# An antibody Fv against a Jatrophihabitans helix-turn-helix protein

Target, a helix-turn-helix protein from Jatrophihabitans (possibly one domain of it): MQMRVRDLAALTAYVRLLGVSQRRLAGDAGVGHATVNHLLSGRRRHCSAETAAAIERALGCPSGLFFEPVDPVEARVLATRRVTR

Starting Fv: VH: EVQLVESGGGLVQPGGSLRLSCAASGYDISDYSLHWVRQAPGKGLEWVGYNNADYDVSNYNEKFKGRFTISSDKSKNTAYLQMNSLRAEDTAVYYCSRENDDDAFDYWGQGTLVTVSS VL: DIQMTQSPSSLSASVGDRVTITCRASQAIDDSLAWYQQKPGKAPKLLIYSASSLQTGVPSRFSGSGSGTDFTLTISSLQPEDFATYYCQEGYGVEITFGQGTKVEIK

Backbone model:
Amino acid sequence: MQMRVRDLAALTAYVRLLGVSQRRLAGDAGVGHATVNHLLSGRRRHCSAETAAAIERALGCPSGLFFEPVDPVEARVLATRRVTR
Amino acid sequence: EVQLVESGGGLVQPGGSLRLSCAASGYDISDYSLHWVRQAPGKGLEWVGYNNADYDVSNYNEKFKGRFTISSDKSKNTAYLQMNSLRAEDTAVYYCSRENDDDAFDYWGQGTLVTVSS
Amino acid sequence: DIQMTQSPSSLSASVGDRVTITCRASQAIDDSLAWYQQKPGKAPKLLIYSASSLQTGVPSRFSGSGSGTDFTLTISSLQPEDFATYYCQEGYGVEITFGQGTKVEIK
Repeated sequence: MQMRVRDLAALTAYVRLLGVSQRRLAGDAGVGHATVNHLLSGRRRHCSAETAAAIERALGCPSGLFFEPVDPVEARVLATRRVTR
Repeated sequence: EVQLVESGGGLVQPGGSLRLSCAASGYDISDYSLHWVRQAPGKGLEWVGYNNADYDVSNYNEKFKGRFTISSDKSKNTAYLQMNSLRAEDTAVYYCSRENDDDAFDYWGQGTLVTVSS
Repeated sequence: DIQMTQSPSSLSASVGDRVTITCRASQAIDDSLAWYQQKPGKAPKLLIYSASSLQTGVPSRFSGSGSGTDFTLTISSLQPEDFATYYCQEGYGVEITFGQGTKVEIK
């Protein structure tokens, strides 16, 4: 299931407020540094549900605060075009 | 099918300006960042920058900051590379490419040639 | 700023040969590395992403390995259509750097 960032400005502001580095956030979430960097820089909008949950847990915020499901129609289109693993 | 088509290349004098277009079809440019990559004749690939149309965020290779601007128009499903103060060393084929969610450039256009010569 | 050094700059090989191309990053980049193939007059084509993951539709004779700073692209049995230039690309941070390329030519 694909997730997307709800509001990039809100996410980046929250991370800045906590004072956590991207490398530390990635380590705490168990995800790659590039994944965190690209999500926070706006280079990448989507991630897996597992990645979204891991980042939110590492941030210590409520589930669903920064990531939302891609809507069902959009999710089918994205999955078809990507030929995912 | 996903396609990217660059246009707007041509001959321009040093100090001139040129705007390149990258028309996307088969996907919504709001879903993935679109990158510009150039290749001087007989040389390797050089990253120029990207735009994410959904966030309206752009980032650049520091080398080009101030001269090049990357933007998009979601209603036309098209990205742009505005190049100002062009120099002979900017002569290159310019490609646009889509970055997927695996951080890889999975689709590329055919490229458009920019020649900067007096 | 991350520098990518590819080796060799060029090589000559025969159909059926095993070809190995290396790429070294100036700092650790985890597995944030991709490999591309480019034929004359054509756009680059994605082969490998995340250091070792094979892109859909790419023949299994291509493989990638490595993490951190040292990465390798291997072609297990070179085919006539594999004569091309190969580039590595790091995507660890916001900026992107390509290696200088390796030209694989017919011996």

The site is rich in arginine. It covers a helix bearing target H33 to S41, the G42–R45 loop, H46, and the stretch from E74 to R85. Initially the heavy chain surrounds the loop while the light-chain CDR-L3 meets the helix.

Numbering is sequential along each chain. Binder residues are labelled heavy-chain or light-chain, and all others are the target's. All structures and binding changes here are computed, with no measurement to confirm them.

## Around R43 and the H38 helix

The mutant combining heavy-chain Y50R with light-chain G91W/V94N has reduced predicted binding. Heavy-chain Y50 had hydrogen-bonded to the S41 backbone and rested against R43, while the light-chain G91 backbone bonded to H38 and that of V94 to N37 and R43. The mutant cannot be placed reliably, so its contacts are unknown. Positive charge near R43 and added bulk near H38 are both plausible causes.

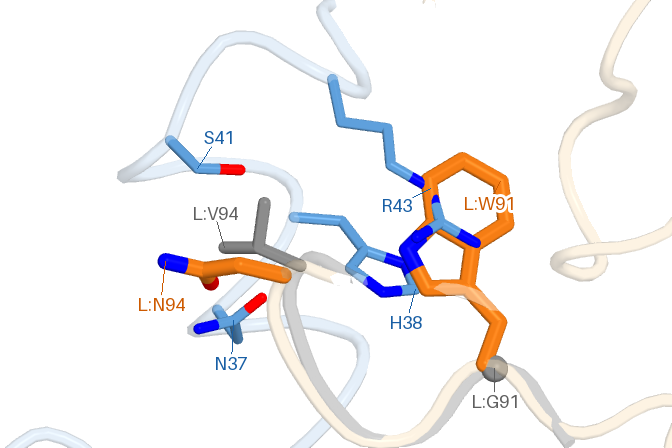
Light-chain V94N/G91W laid onto the earlier pose near N37, H38, S41 and R43, with old side chains gray, new ones orange and target residues blue. Dashes in these pictures mark polar contacts in a single prediction; the text follows the consensus of the predictions, so the two can differ.

## The face from H46 to R85

Heavy-chain D31I improves predicted binding. The CDR-H1 aspartate made a backbone hydrogen bond to H46 but sat near the like charge of E74. Isoleucine packs against E74 and V77, and heavy-chain D102 and D106 gain salt bridges to R81. Relief of repulsion probably helps, perhaps along with the nonpolar contact. This mutant becomes the running best.

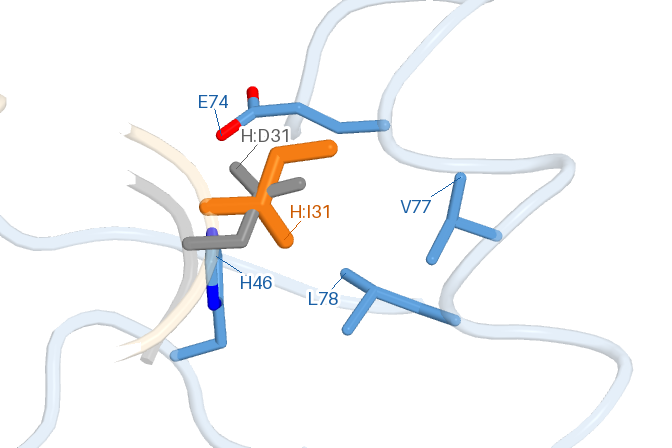
Heavy-chain D31I with H46, E74, V77 and L78.

With heavy-chain D101T, predicted binding is unchanged. In the running best, this CDR-H3 aspartate forms a salt bridge with R44, hydrogen-bonds to H46 and touches V83. Threonine makes only a backbone bond to R44, but a new salt bridge from heavy-chain D103 to R85 may compensate. The replacement is not kept.

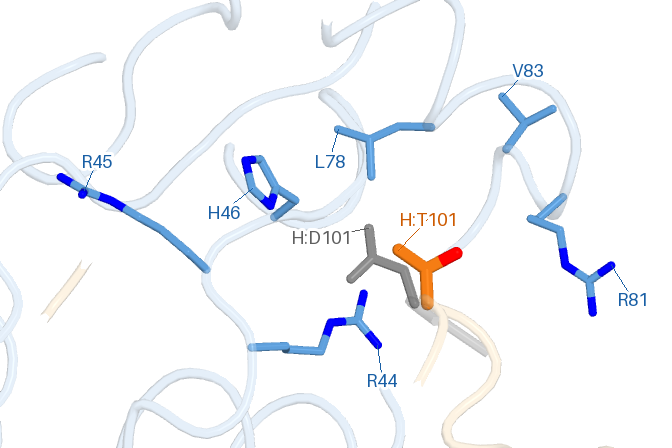
Heavy-chain D101T with R44, H46 and V83.

Heavy-chain Y50H/D103S plus light-chain D31G weakens the modelled interaction. The histidine still lies against R43 but lacks the bond to the S41 backbone. The serine keeps the hydrogen bond to H38 without the packing, and the glycine gives up a salt bridge to R85. The pose also shifts, taking CDR-H1 off V77 and L78, so no single cause stands out.

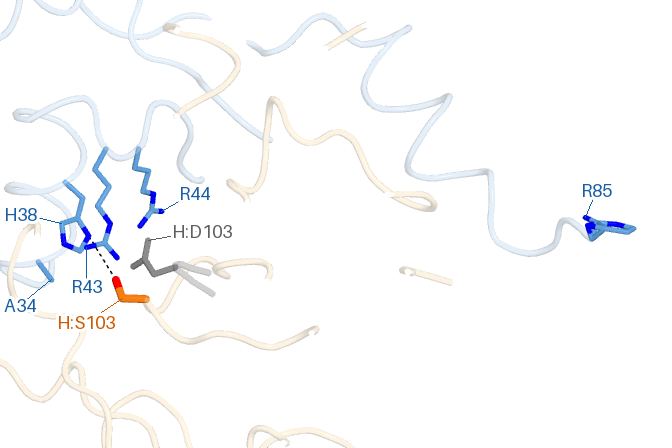
Heavy-chain D103S with H38, R44 and R85.

Heavy-chain S30I/I31G/Y32N leaves predicted affinity about level and is set aside. The serine's backbone bond to R45 gives way to a glancing isoleucine contact with H46. The other two positions leave E74, V77 and L78 for R81, which loses its salt bridges to heavy-chain D102 and D106. CDR-H1 apparently has more than one workable arrangement, and glycine, like isoleucine, brings no negative charge near E74.

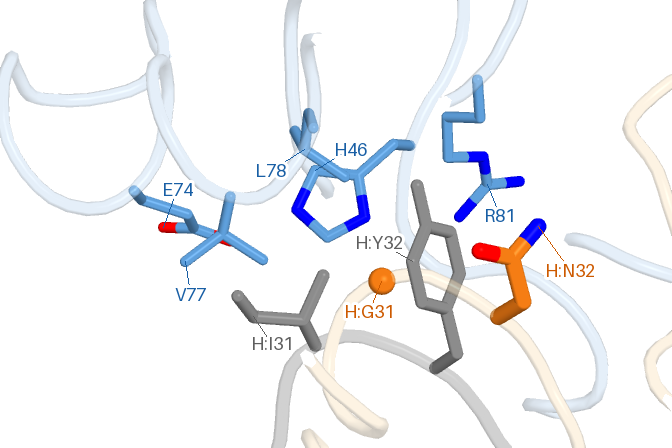
Heavy-chain I31G/Y32N with E74, V77, L78 and R81.

Heavy-chain D101E brings neither a predicted gain nor a loss, and is not adopted. The longer acid leaves R44, H46 and V83 to pack against R81 and R82, forming a salt bridge with R81. Among so many arginines, one partner seems able to stand in for another.

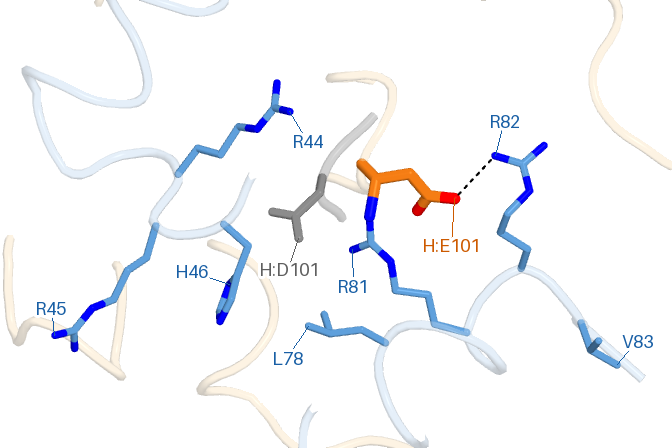
Heavy-chain D101E with R44, H46, R81 and R82.

## Both flanks of the G42–R45 loop

Heavy-chain D54Y/D103L with light-chain Y92T comes out behind in the prediction. The tyrosine trades a salt bridge to R45 for a hydrogen bond, the leucine touches H38 but no longer bonds to it, and the threonine contacts A34 instead of H33. Removing acids from such a basic site is a likely cost, though the replacements are not tested separately.

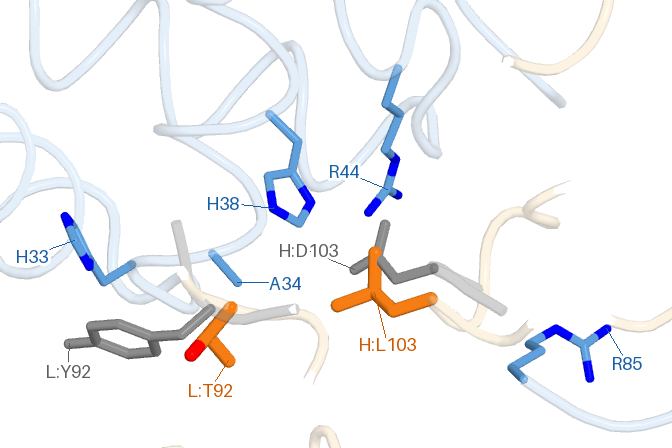
Light-chain Y92T and heavy-chain D103L with H33, A34 and H38.

Predicted affinity is far lower for heavy-chain Y55G/N100Y/D101S. Heavy-chain Y55 had covered L8, G42 and R45, N100 had rested on R81, and D101 had paired with R44. No dependable pose emerges for the mutant. Since threonine is tolerated at heavy-chain 101, the missing ring at 55 or the added bulk at 100 is the more likely cause.

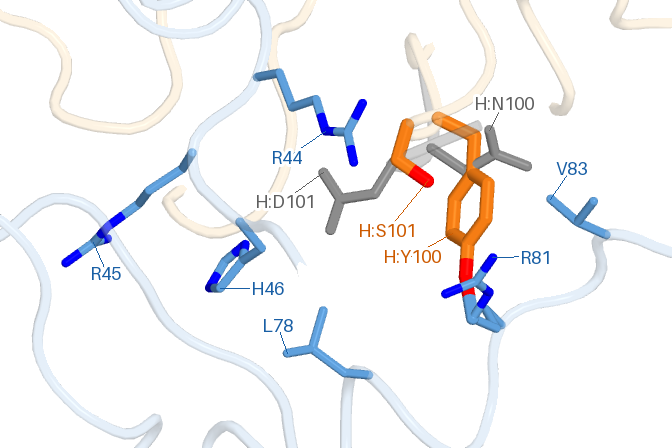
Heavy-chain D101S/N100Y with R44, H46, R81 and V83.

Light-chain V94T makes no real difference to predicted binding. The valine bonded to N37 and R43 through its backbone. Threonine, similar in shape but with a hydroxyl, adds a side-chain bond to N37, while the R43 bond and the salt bridge from light-chain D31 to R85 disappear. These changes may cancel, and the running best stays.

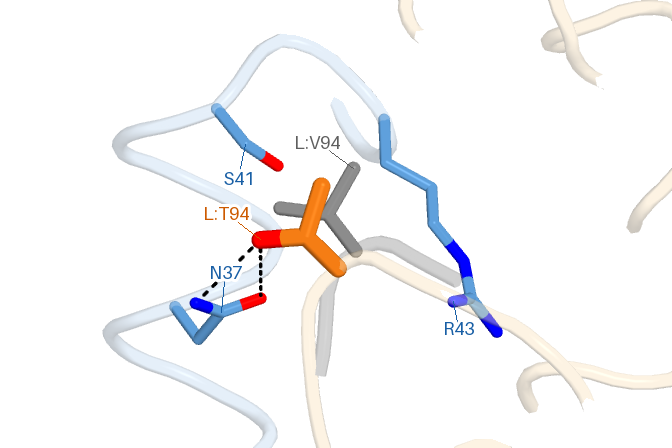
Light-chain V94T with N37, S41 and R43.

The modelled interaction gets stronger with heavy-chain Y55F and light-chain I96T. Phenylalanine keeps the tyrosine's contacts with L8, G42 and R45 and adds V5, whereas threonine only grazes R43, where isoleucine had packed. A ring without a hydroxyl plausibly suits the nonpolar V5/L8 patch, but either replacement could be responsible. Both enter the running best.

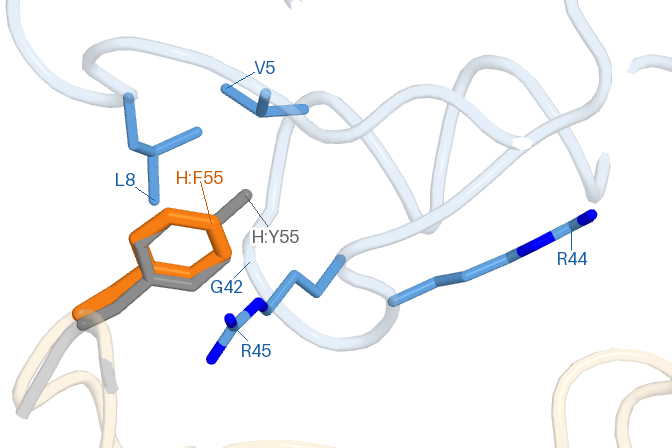
Heavy-chain Y55F with V5, L8, G42 and R45.

A predicted loss follows heavy-chain N52L with light-chain D30S/G91L. In CDR-H2, leucine packs against G42 in place of asparagine's hydrogen bond to its backbone. Light-chain position 30 loses a faint contact with H33, and 91 keeps its backbone bond to H38. Heavy-chain F55 and D103 lose packing on G42 and H38 respectively, which may reflect crowding by either leucine.

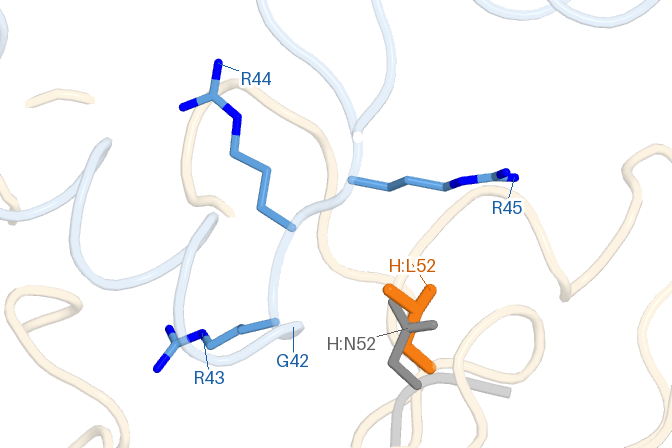
Heavy-chain N52L with the G42–R45 loop.

## CDR-H1 beside R43 and L78

Heavy-chain S33I greatly reduces predicted binding. Serine hydrogen-bonds to the R43 backbone, whereas isoleucine can only press against that residue, and the salt bridge between heavy-chain D101 and R44 also goes. The position appears to need a small hydrogen-bonding side chain, and new contacts with V77, R81 and R82 do not make up for it.

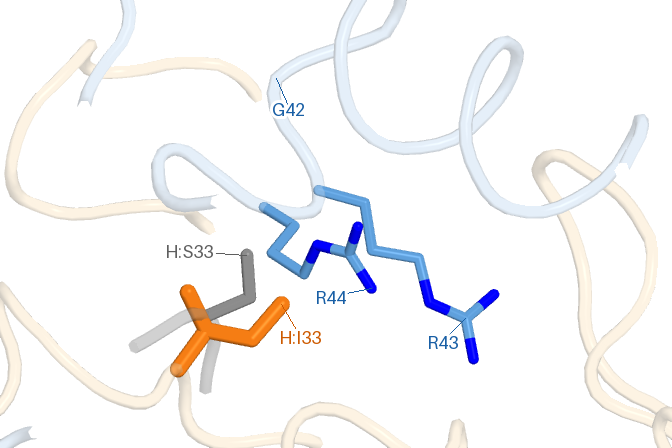
Heavy-chain S33I with G42, R43 and R44.

For heavy-chain Y32E, predicted affinity is lower. The tyrosine lay against L78, while glutamate forms a salt bridge with R81, and heavy-chain D54 ends up near the like charge of E74. Asparagine also left L78 in an earlier mutant without a net cost, so the added charge may matter more than the lost ring. The contacts do not settle this.

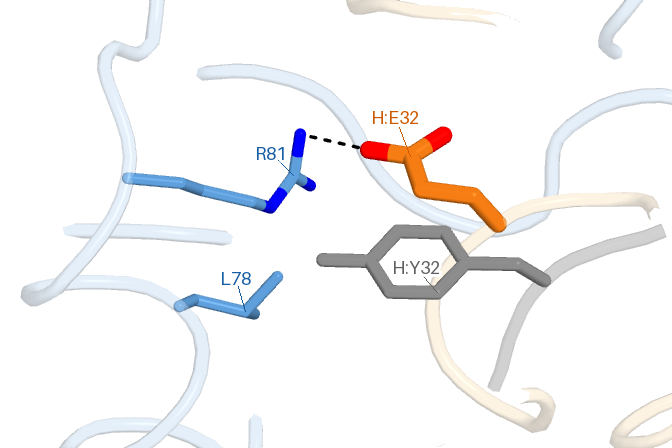
Heavy-chain Y32E with L78 and R81.

## Along the loop and the helix

Heavy-chain N52F comes out ahead in the prediction and is carried forward. It gives up the hydrogen bond to the G42 backbone, but the ring packs along G42, R43, R44 and R45. A broad, flat side chain probably covers this loop well enough to repay the lost bond. Leucine, in the earlier triple mutant, reached only G42.

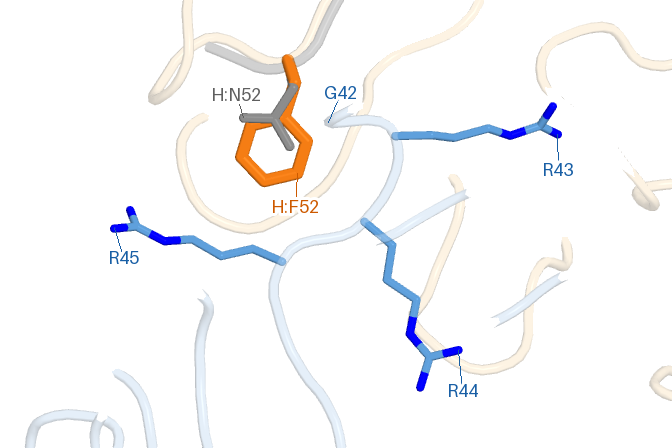
Heavy-chain N52F with G42, R43, R44 and R45.

Heavy-chain S33G/D101Y with light-chain Y92L gives a large predicted loss. Glycine cannot make the serine's bond to the R43 backbone, and heavy-chain H35 also loses contact with R43. The new tyrosine packs against R44, H46, L78 and V83 but forfeits the R44 salt bridge, while the leucine keeps H33 and adds A34 and a backbone bond to H38. Losing the serine is the leading suspect, given heavy-chain S33I, though this mutant does not isolate it.

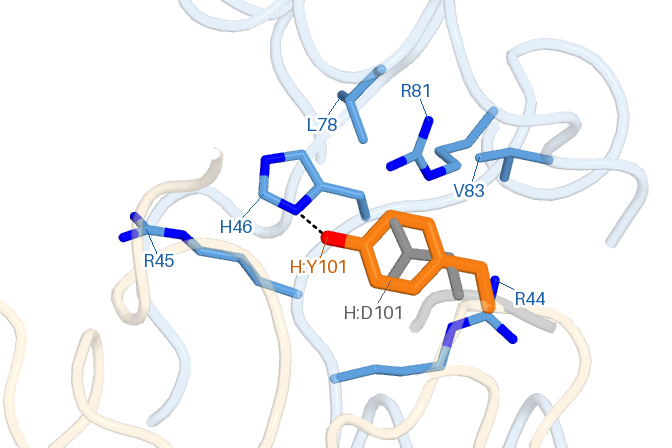
Heavy-chain D101Y with R44, H46, L78 and V83.

Predicted binding is improved by heavy-chain Y50F with light-chain G93N/V94T, and all three are kept. Phenylalanine stays against G42 and R43 without the tyrosine's bond to S41. Both light-chain positions retain their backbone bonds, while asparagine adds a hydrogen bond to H33 and threonine bonds to N37 and touches S41. Light-chain V94T alone was neutral in an earlier background, so the gain may come from the other replacements or from the combination.

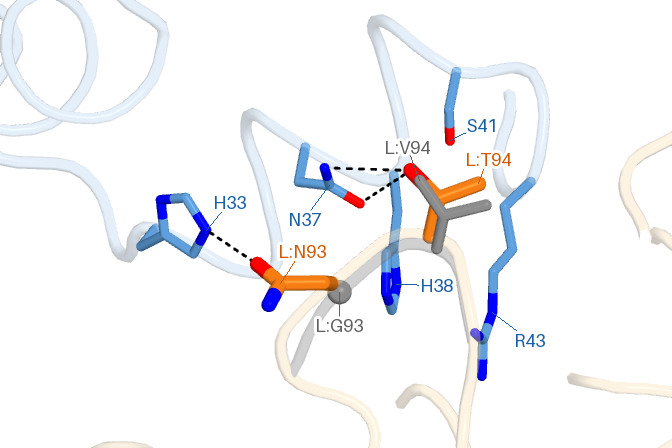
Light-chain G93N/V94T with H33, N37, H38, S41 and R43.

## What the target asks of a binder

This last mutant is the best overall, with a confidently modelled interface and far higher predicted affinity than the start. It carries heavy-chain D31I/Y50F/N52F/Y55F and light-chain G93N/V94T/I96T.

Final Fv: VH: EVQLVESGGGLVQPGGSLRLSCAASGYDISIYSLHWVRQAPGKGLEWVGFNFADFDVSNYNEKFKGRFTISSDKSKNTAYLQMNSLRAEDTAVYYCSRENDDDAFDYWGQGTLVTVSS VL: DIQMTQSPSSLSASVGDRVTITCRASQAIDDSLAWYQQKPGKAPKLLIYSASSLQTGVPSRFSGSGSGTDFTLTISSLQPEDFATYYCQEGYNTETTFGQGTKVEIK

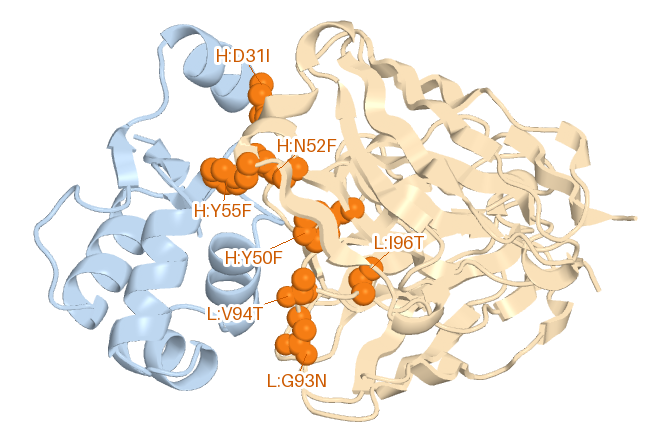
The final complex, with the target pale blue, the binder pale orange and side chains that differ from the start as orange spheres.

The predictions favor a binder built around R43, with small, polar heavy-chain S33 bonding to its backbone, E99 pairing with its charge and H35 alongside. Aromatic rings at heavy-chain 50, 52 and 55 cover the loop and the V5/L8 patch, although only F52 is tested alone. On the helix, the favored CDR-L3 keeps glycine at light-chain 91 and places modest polar side chains at 93 and 94 toward H33 and N37.

Acids are retained at heavy-chain 54 for R45, 102 and 106 for R81, and 103 for H38, and at light-chain 31 for R85. Heavy-chain 101 also accepts threonine or glutamate.

The predictions argue against acids at heavy-chain 31 or 32, despite the target's many arginines, and against replacing heavy-chain S33 with a nonpolar residue. Less certainly, since the evidence comes from combined replacements, they disfavor bulk at light-chain 91, arginine or histidine at heavy-chain 50, and loss of the ring at heavy-chain 55.